Computed effects of single swaps in a nanobody against a Bacillaceae site-specific integrase

The target is a site-specific integrase from Bacillaceae, an enzyme of the family that cuts and rejoins DNA at defined sequences; the chain used here may be only one domain of it. The binder is a nanobody of 119 residues. Structures and binding outcomes alike are computed from predicted models, and none is measured.

Target sequence: MISSKKYWQSTHETIPAQTKMILNEYLLSLKMENKAVATIIKYRWILEKFLSECTTPLEKLTSNDVRRWLDEFSARRKPKTVDLVLATLSSFFYFCLDEEYMETTVMKKRWKPKIPQALPKYLDEFEYVRVKRTAE

Starting nanobody sequence: QVQLVESGGGLVQAGGSLRLSCTASGRTFDIFVIAWFRQAPGKEREFLATVQWESGSTYYMDSVKGRFTISRDKGKNTVYLQMDSLKPEDTAVYYCTAFLATPSDDEYWGQGTQVTVSS

Backbone model:
Amino acid sequence: MISSKKYWQSTHETIPAQTKMILNEYLLSLKMENKAVATIIKYRWILEKFLSECTTPLEKLTSNDVRRWLDEFSARRKPKTVDLVLATLSSFFYFCLDEEYMETTVMKKRWKPKIPQALPKYLDEFEYVRVKRTAE
Amino acid sequence: QVQLVESGGGLVQAGGSLRLSCTASGRTFDIFVIAWFRQAPGKEREFLATVQWESGSTYYMDSVKGRFTISRDKGKNTVYLQMDSLKPEDTAVYYCTAFLATPSDDEYWGQGTQVTVSS
């Protein structure tokens, strides 16, 4: 057995054990779907940051909780990085819904940044002072 | 496109240290993380550690935590892997790789540098 190199496994010390178990189940699912090494490593890094900084239990997590974290995270970051984070969070929360770790979606479609032109949502490049779109 | 060049490999006695370097060129402003992997003959490529390009935040696999330190110097477009307390089991070709800040799966790999740890 040569699986000692589990880049799809988080050992992050500050994520609560139950949440880390769910995170690792998700990361394993990406590995089993043959997702690229790049995708899994980027998603793990983002999710470790999110779950260690937003400590609300998954079953109590709200859209407002996610929005607050996103606002702080994106303050000094490029739109393409914010888009990567949104893709990552959406994928993870969909997994949590599908596996019944969560009862409701906490992501809003209107949060997506525009690519390649200026963003129409509050995660825009002008430090959140761009016209928001309320529909996809 | 990002080009990566590793250096600093070589022969070292068990218990010794080496510092590897990975210098990036090209579209370096798009880099999200740089990672180190290694591959021993006949084995699968092993992930070791990452550094997030903008923040300097790091992550290590348990197998190297406490012995290896990853760091970056944005001014030199360079990432380092300081390897201490080397063991014969650390013998491998070491690769750095860059992952971009986009949803795409694009990966950029260096050619590798050989590290050999004698007992």
């Amino acid at each position: 057995m040569i699986s000692s190199k589990k880049y799809w496994q988080s050992t992050h010390e500050t994520i609560p054990a139950q949440t880390k178990m769910i995170l690792n189940e998700y990361l394993l699912s990406l590995k089993m779907e043959n997702k690229a090494v790049a995708t899994i490593i980027k998603y793990r890094w983002i999710l470790e940051k999110f779950l260690s900084e937003c400590t609300t239990p998954l079953e109590k997590l709200t859209s407002n909780d996610v929005r607050r974290w996103l606002d702080e995270f994106s303050a000094r970051r490029k739109p393409k990085t914010v888009d990567l984070v949104l893709a990552t969070l959406s994928s993870f929360f969909y997994f949590c819904l599908d596996e019944e770790y969560m009862e409701t979606t906490v992501m809003k479609k209107r949060w997506k940044p525009k690519i390649p032109q200026a963003l129409p949502k509050y995660l825009d490049e002008f430090e959140y002072v761009r016209v928001k779109r309320t529909a996809e | 496109q990002v080009q990566l060049v590793e250096s600093g490999g070589g022969l070292v006695q068990a218990g010794g240290s080496l510092r590897l370097s990975c210098t990036a060129s090209g579209r370096t402003f798009d880099i999200f993380v740089i990672a180190w992997f290694r591959q021993a003959p006949g084995k699968e490529r092993e992930f070791l550690a990452t550094v997030q390009w903008e923040s300097g935040s790091t992550y290590y696999m348990d197998s190297v935590k406490g012995r290896f330190t990853i760091s970056r110097d944005k001014g030199k477009n360079t990432v380092y892997l300081q390897m201490d307390s080397l063991k014969p089991e650390d013998t491998a070709v070491y690769y750095c790789t860059a992952f971009l800040a986009t949803p795409s799966d694009d990966e950029y790999w260096g050619q590798g540098t050989q590290v050999t740890v004698s007992s």

The site combines two target helix segments, V37 to I46 and K80 to A87, with nearby loop residues including K5, Y7, T11, A36 and K78. It offers greasy and aromatic surface (I41, W45, L84) among many lysines. In the starting model, binder F32 in CDR1 reaches W45 and L84, binder D30 forms a salt bridge with target K80, and CDR3 runs along A36 to K42. The starting design is the first running best; each variant is compared with the running best of its moment, and a swap is carried forward only if it comes out ahead.

1. The first variant is F99P, in CDR3. It is predicted to weaken binding. In the running best, the F99 ring packs against target A38, I41 and K42. Proline lacks that ring and stiffens the backbone, which may suit this loop poorly, but the model settles on no reliable pose, so the new contacts cannot be read.

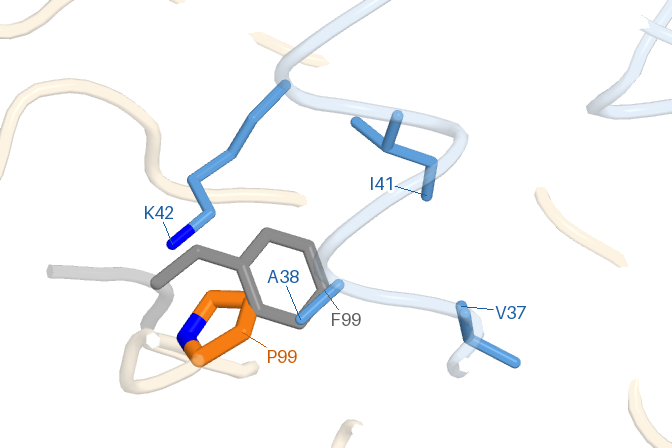
Close-up of F99P laid onto the earlier design's pose, with the old side chain in gray, the new one in orange and target residues V37, A38, I41 and K42 in blue. Each close-up shows one of several predicted models, with close polar atoms joined by dashes; the text counts only contacts that most of the models share.

2. The next variant is F32L, in CDR1. It comes out far behind in the prediction. F32 lies against target K42, W45, I46, T81 and L84, bridging both helix segments. Leucine stays greasy but loses the aromatic ring, a likely handicap beside W45. The predicted placement is too uncertain to show which contacts survive.

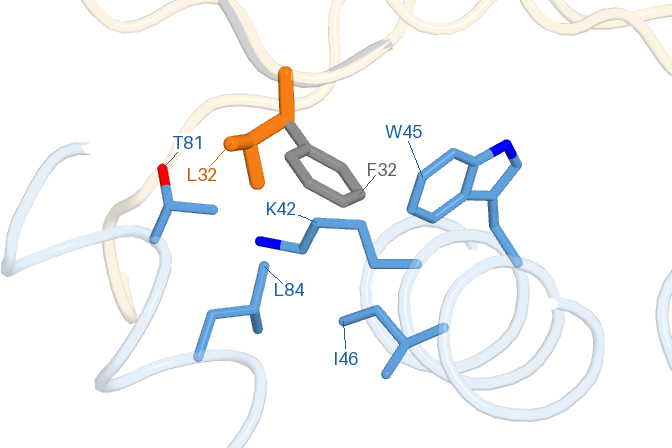
Close-up of F32L laid onto the earlier design's pose, with target residues K42, W45, I46, T81 and L84.

3. This variant carries E107V, near the end of CDR3. It is predicted to destabilize the complex. The E107 side chain hydrogen-bonds to the backbone of target A38 and also packs against that residue. Valine cannot make a side-chain hydrogen bond, which may contribute to the loss, though the model gives no dependable pose to confirm it.

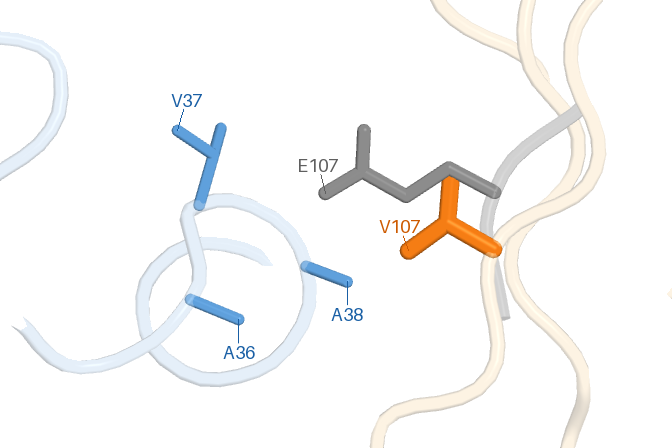
Close-up of E107V, with target residues A36, V37 and A38.

4. Here the swap is Q52I, in CDR2. Affinity is expected to be greatly reduced. Q52 packs against target W45 in the running best. Isoleucine is greasy enough to touch an aromatic ring, but it is branched and has no polar group. No trustworthy pose emerges, so the contacts leave the size of the drop unexplained.

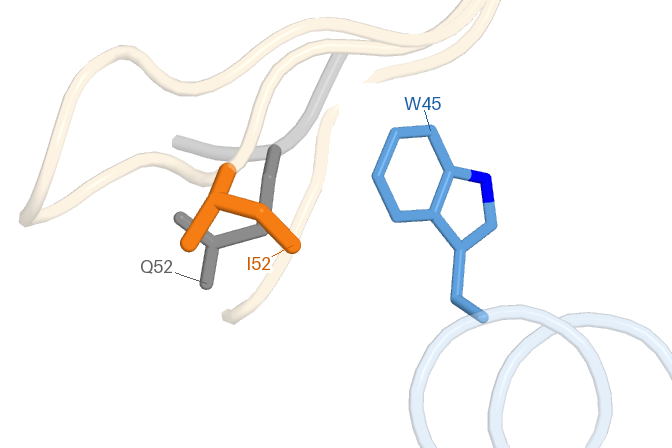
Close-up of Q52I, with target residue W45.

5. The variant returns to position 99 with F99G. It comes out far ahead in the prediction and becomes the running best. The ring's packing on target A38, I41 and K42 shrinks to a light brush against A38 and K42. Elsewhere in CDR3, P103 now packs on A87, while D105 packs on K35 and hydrogen-bonds to the backbone of A36; E107 loses its bond to the A38 backbone. Glycine is small and flexible, so the loop may be freer to settle, with gains outweighing the lost ring.

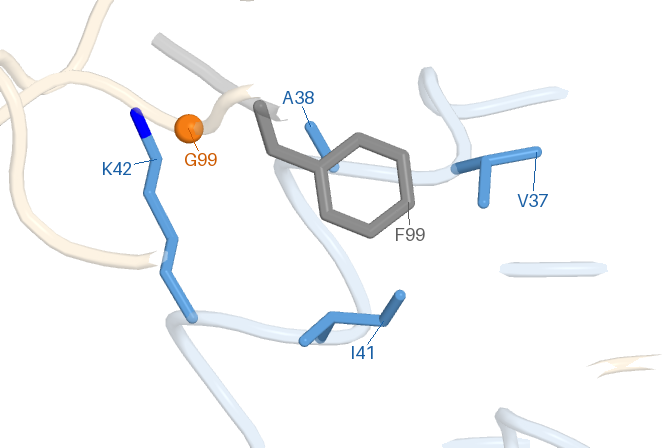
Close-up of F99G, with target residues V37, A38, I41 and K42.

6. With G99 in place, the next variant is F32V. It is predicted to weaken binding. F32 still spans target K42, W45, I46, T81 and L84, whereas V32 packs only on K42. Valine is greasy but much smaller than phenylalanine, so it probably cannot fill the same space.

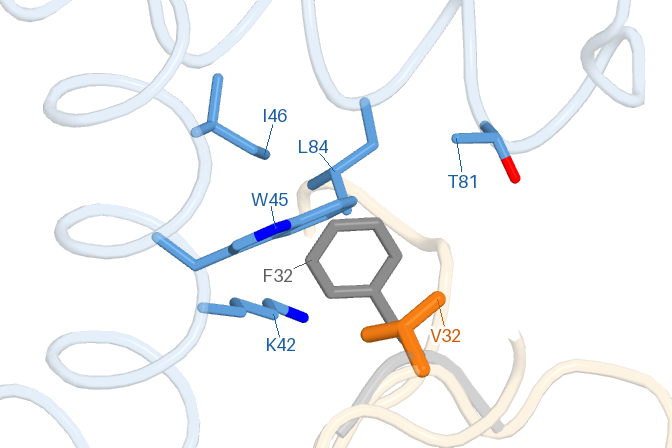
Close-up of F32V, with target residues K42, W45, I46, T81 and L84.

7. One position along CDR1, the variant is V33W. It falls far behind in the prediction. V33 packs on target K42, and W33 packs on both A38 and K42, so the swap adds contact yet loses ground. The bulk of tryptophan may be hard to accommodate here, but the listed contacts do not show the cost directly.

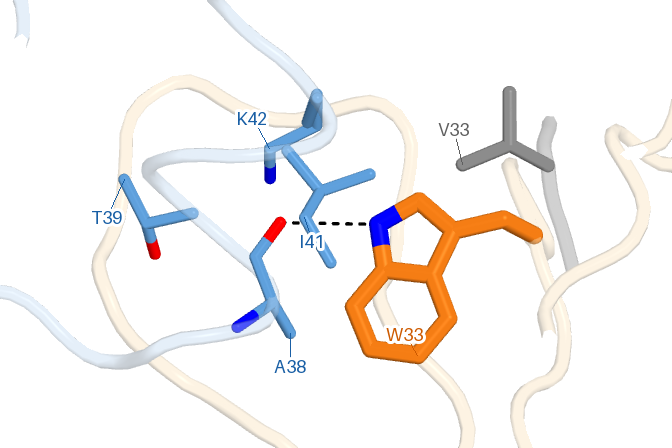
Close-up of V33W, with target residues A38, T39, I41 and K42.

8. The variant S55T makes a small change in CDR2. It is nevertheless predicted to destabilize the complex strongly. S55 only grazes target W45, and T55 has no lasting contact with the target. The two side chains share a hydroxyl and differ by one methyl group. The nanobody also adopts a different pose, and the contacts do not explain why so slight a swap should matter so much.

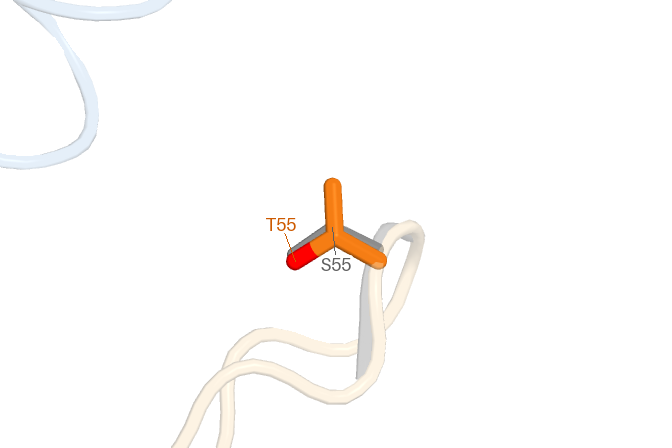
Close-up of S55T, with the old binder laid onto the new pose and no target residue close enough to be drawn.

9. In CDR3, the variant is T102L. Its affinity is expected to be far lower. The T102 backbone hydrogen-bonds to target K42; in the variant that bond is absent and L102 packs on L84 instead. A greasy pairing with L84 is reasonable chemistry, but it comes with a different overall pose and does not appear to compensate.

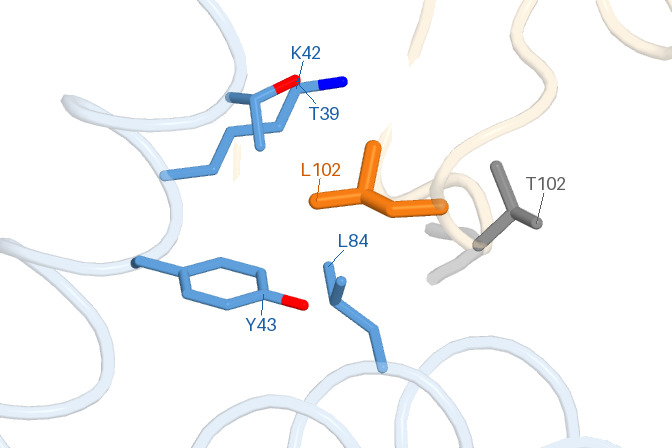
Close-up of T102L, with target residues T39, K42, Y43 and L84.

10. The variant R27E reverses a charge in CDR1. Binding is predicted to weaken greatly. R27 has no steady target contact in the running best, while E27 packs on target K78. Opposite charges should attract, yet the pose shifts: Y59 loses its hydrogen bond to T11 and its packing on R44, and D105 loses its bond to the A36 backbone. The local gain probably costs more elsewhere than it returns.

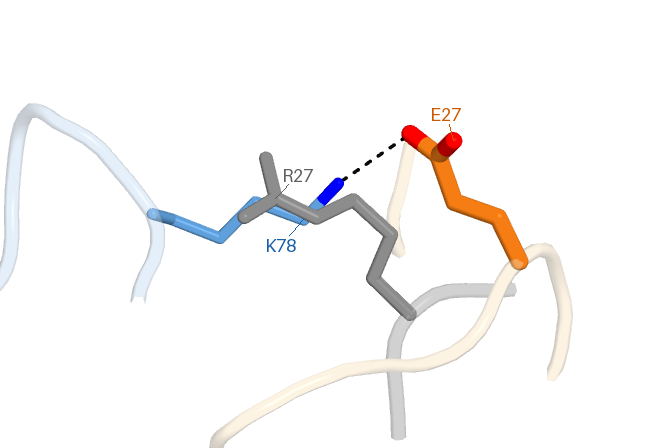
Close-up of R27E, with the old binder laid onto the new pose and target residue K78.

11. At the same position, the variant is R27Y. It too lands far behind in the prediction. Y27 packs on target K78, a contact R27 does not make, but the nanobody takes up a different pose. As with glutamate, touching K78 from position 27 does not bring a predicted benefit; the contacts do not say what drives the change of pose.

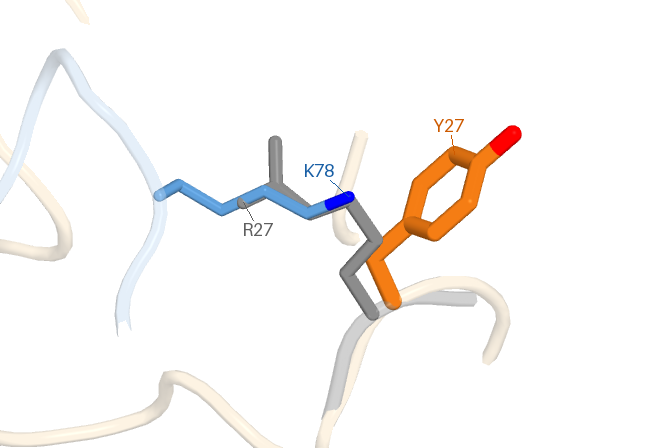
Close-up of R27Y, with the old binder laid onto the new pose and target residue K78.

12. The variant F32N puts a polar side chain at position 32. It is predicted to destabilize the complex. N32 keeps only packing on target L84 from the wide set held by F32, although binder Y59 gains packing on W45. Asparagine is smaller and polar, a poor likely match for the greasy part of this surface.

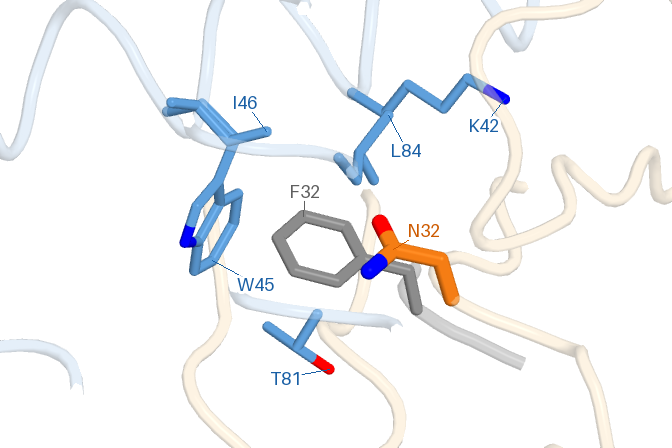
Close-up of F32N, with target residues K42, W45, I46, T81 and L84.

13. A longer polar side chain follows in F32Q. This variant also comes out behind in the prediction. Q32 makes only faint contact with target K42, W45 and L84, and no longer reaches I46 or T81. Its extra length over asparagine does not replace the aromatic ring, which is probably what this site favors.

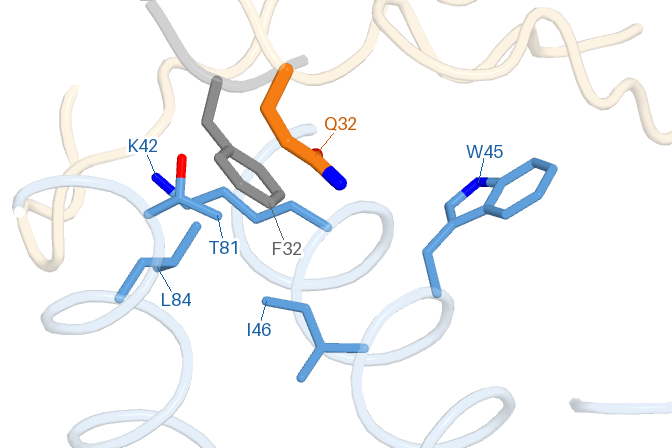
Close-up of F32Q, with target residues K42, W45, I46, T81 and L84.

14. The variant F29S trades an aromatic residue for a small polar one in CDR1. It is predicted to strengthen binding, and becomes the running best. F29 merely skims target K78, whereas the backbone of S29 hydrogen-bonds to K78; binder A101 also gains packing on K80. The smaller side chain may let the backbone come closer, with little packing given up.

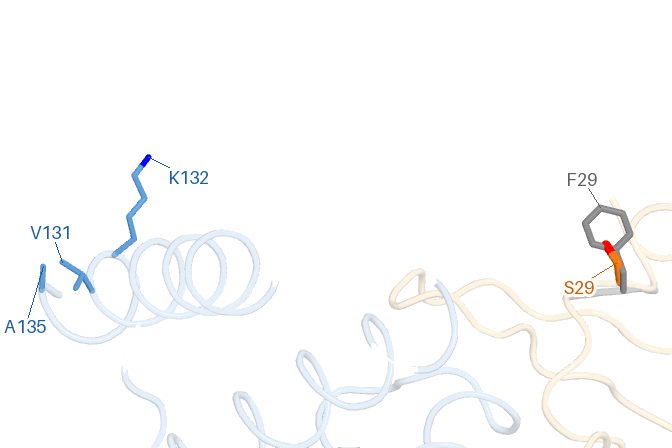
Close-up of F29S, with target residues V131, K132 and A135.

15. Position 99 is tested again with G99N, now alongside S29. The variant falls far behind in the prediction. N99 packs on target A38 and hydrogen-bonds to T39, more than G99 offers. Yet F32 loses T81, F37 loses Y7, and Y59 loses its hydrogen bond to T11. The larger side chain may restrict the loop, at the expense of contacts elsewhere.

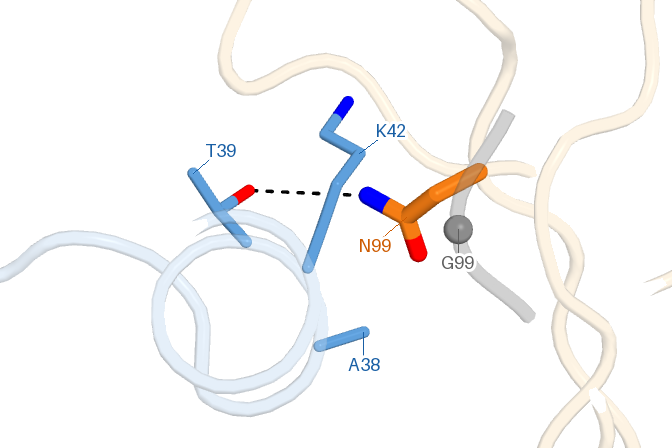
Close-up of G99N, with target residues A38, T39 and K42.

16. The last variant is A101W, in CDR3. Affinity is expected to drop sharply. A101 packs on target K80, and W101 extends this to T81 and L84. In exchange, the S29 backbone loses its bond to K78, F32 loses T81, and T50 moves its packing from I41 to W45. The bulky ring probably crowds neighbors that already use this surface.

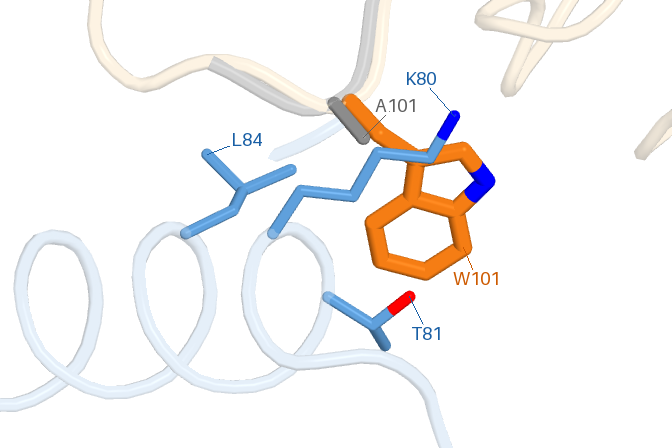
Close-up of A101W, with target residues K80, T81 and L84.

The overall best is therefore the starting design with F99G and F29S, predicted to bind far more strongly than the start.

Final nanobody sequence: QVQLVESGGGLVQAGGSLRLSCTASGRTSDIFVIAWFRQAPGKEREFLATVQWESGSTYYMDSVKGRFTISRDKGKNTVYLQMDSLKPEDTAVYYCTAGLATPSDDEYWGQGTQVTVSS

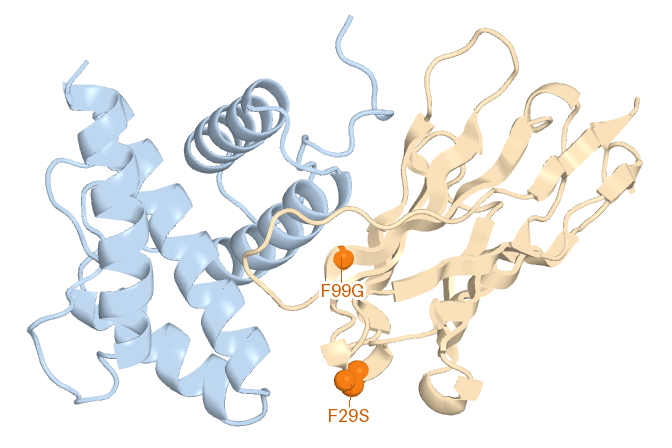
The whole final complex, with the target in pale blue, the binder in pale orange and the side chains that differ from the start as orange spheres.

What this target wants from a binder

The predictions favor a large aromatic residue at position 32, against target W45, I46, T81 and L84: leucine, valine, asparagine and glutamine all fall behind phenylalanine. They favor glycine at 99, ahead of phenylalanine, proline and asparagine, even where the larger side chains touch more of the target. Small residues also do better at 29, where serine beats phenylalanine, and at 101, where alanine beats tryptophan.

Several residues are best left alone on this evidence, each tested by only one or two swaps: R27, V33, Q52, S55, T102 and E107. The reasons are less certain, since some of those variants have no clear pose or a changed one. Around them, the final model keeps D30 in a salt bridge with K80, D105 bonded to T39 and the A36 backbone, the backbones of L100 and T102 bonded to K42, and framework F37 and F47 against Y7 and I41. These positions were not themselves varied, apart from T102, so their importance is inferred.

What to avoid is bulk added for its own sake. V33W, G99N and A101W all gain local contact yet are predicted to bind far less well, and new contacts with K78 from position 27 fare no better. The predictions favor judging a swap by what the whole interface keeps, not by what one side chain gains.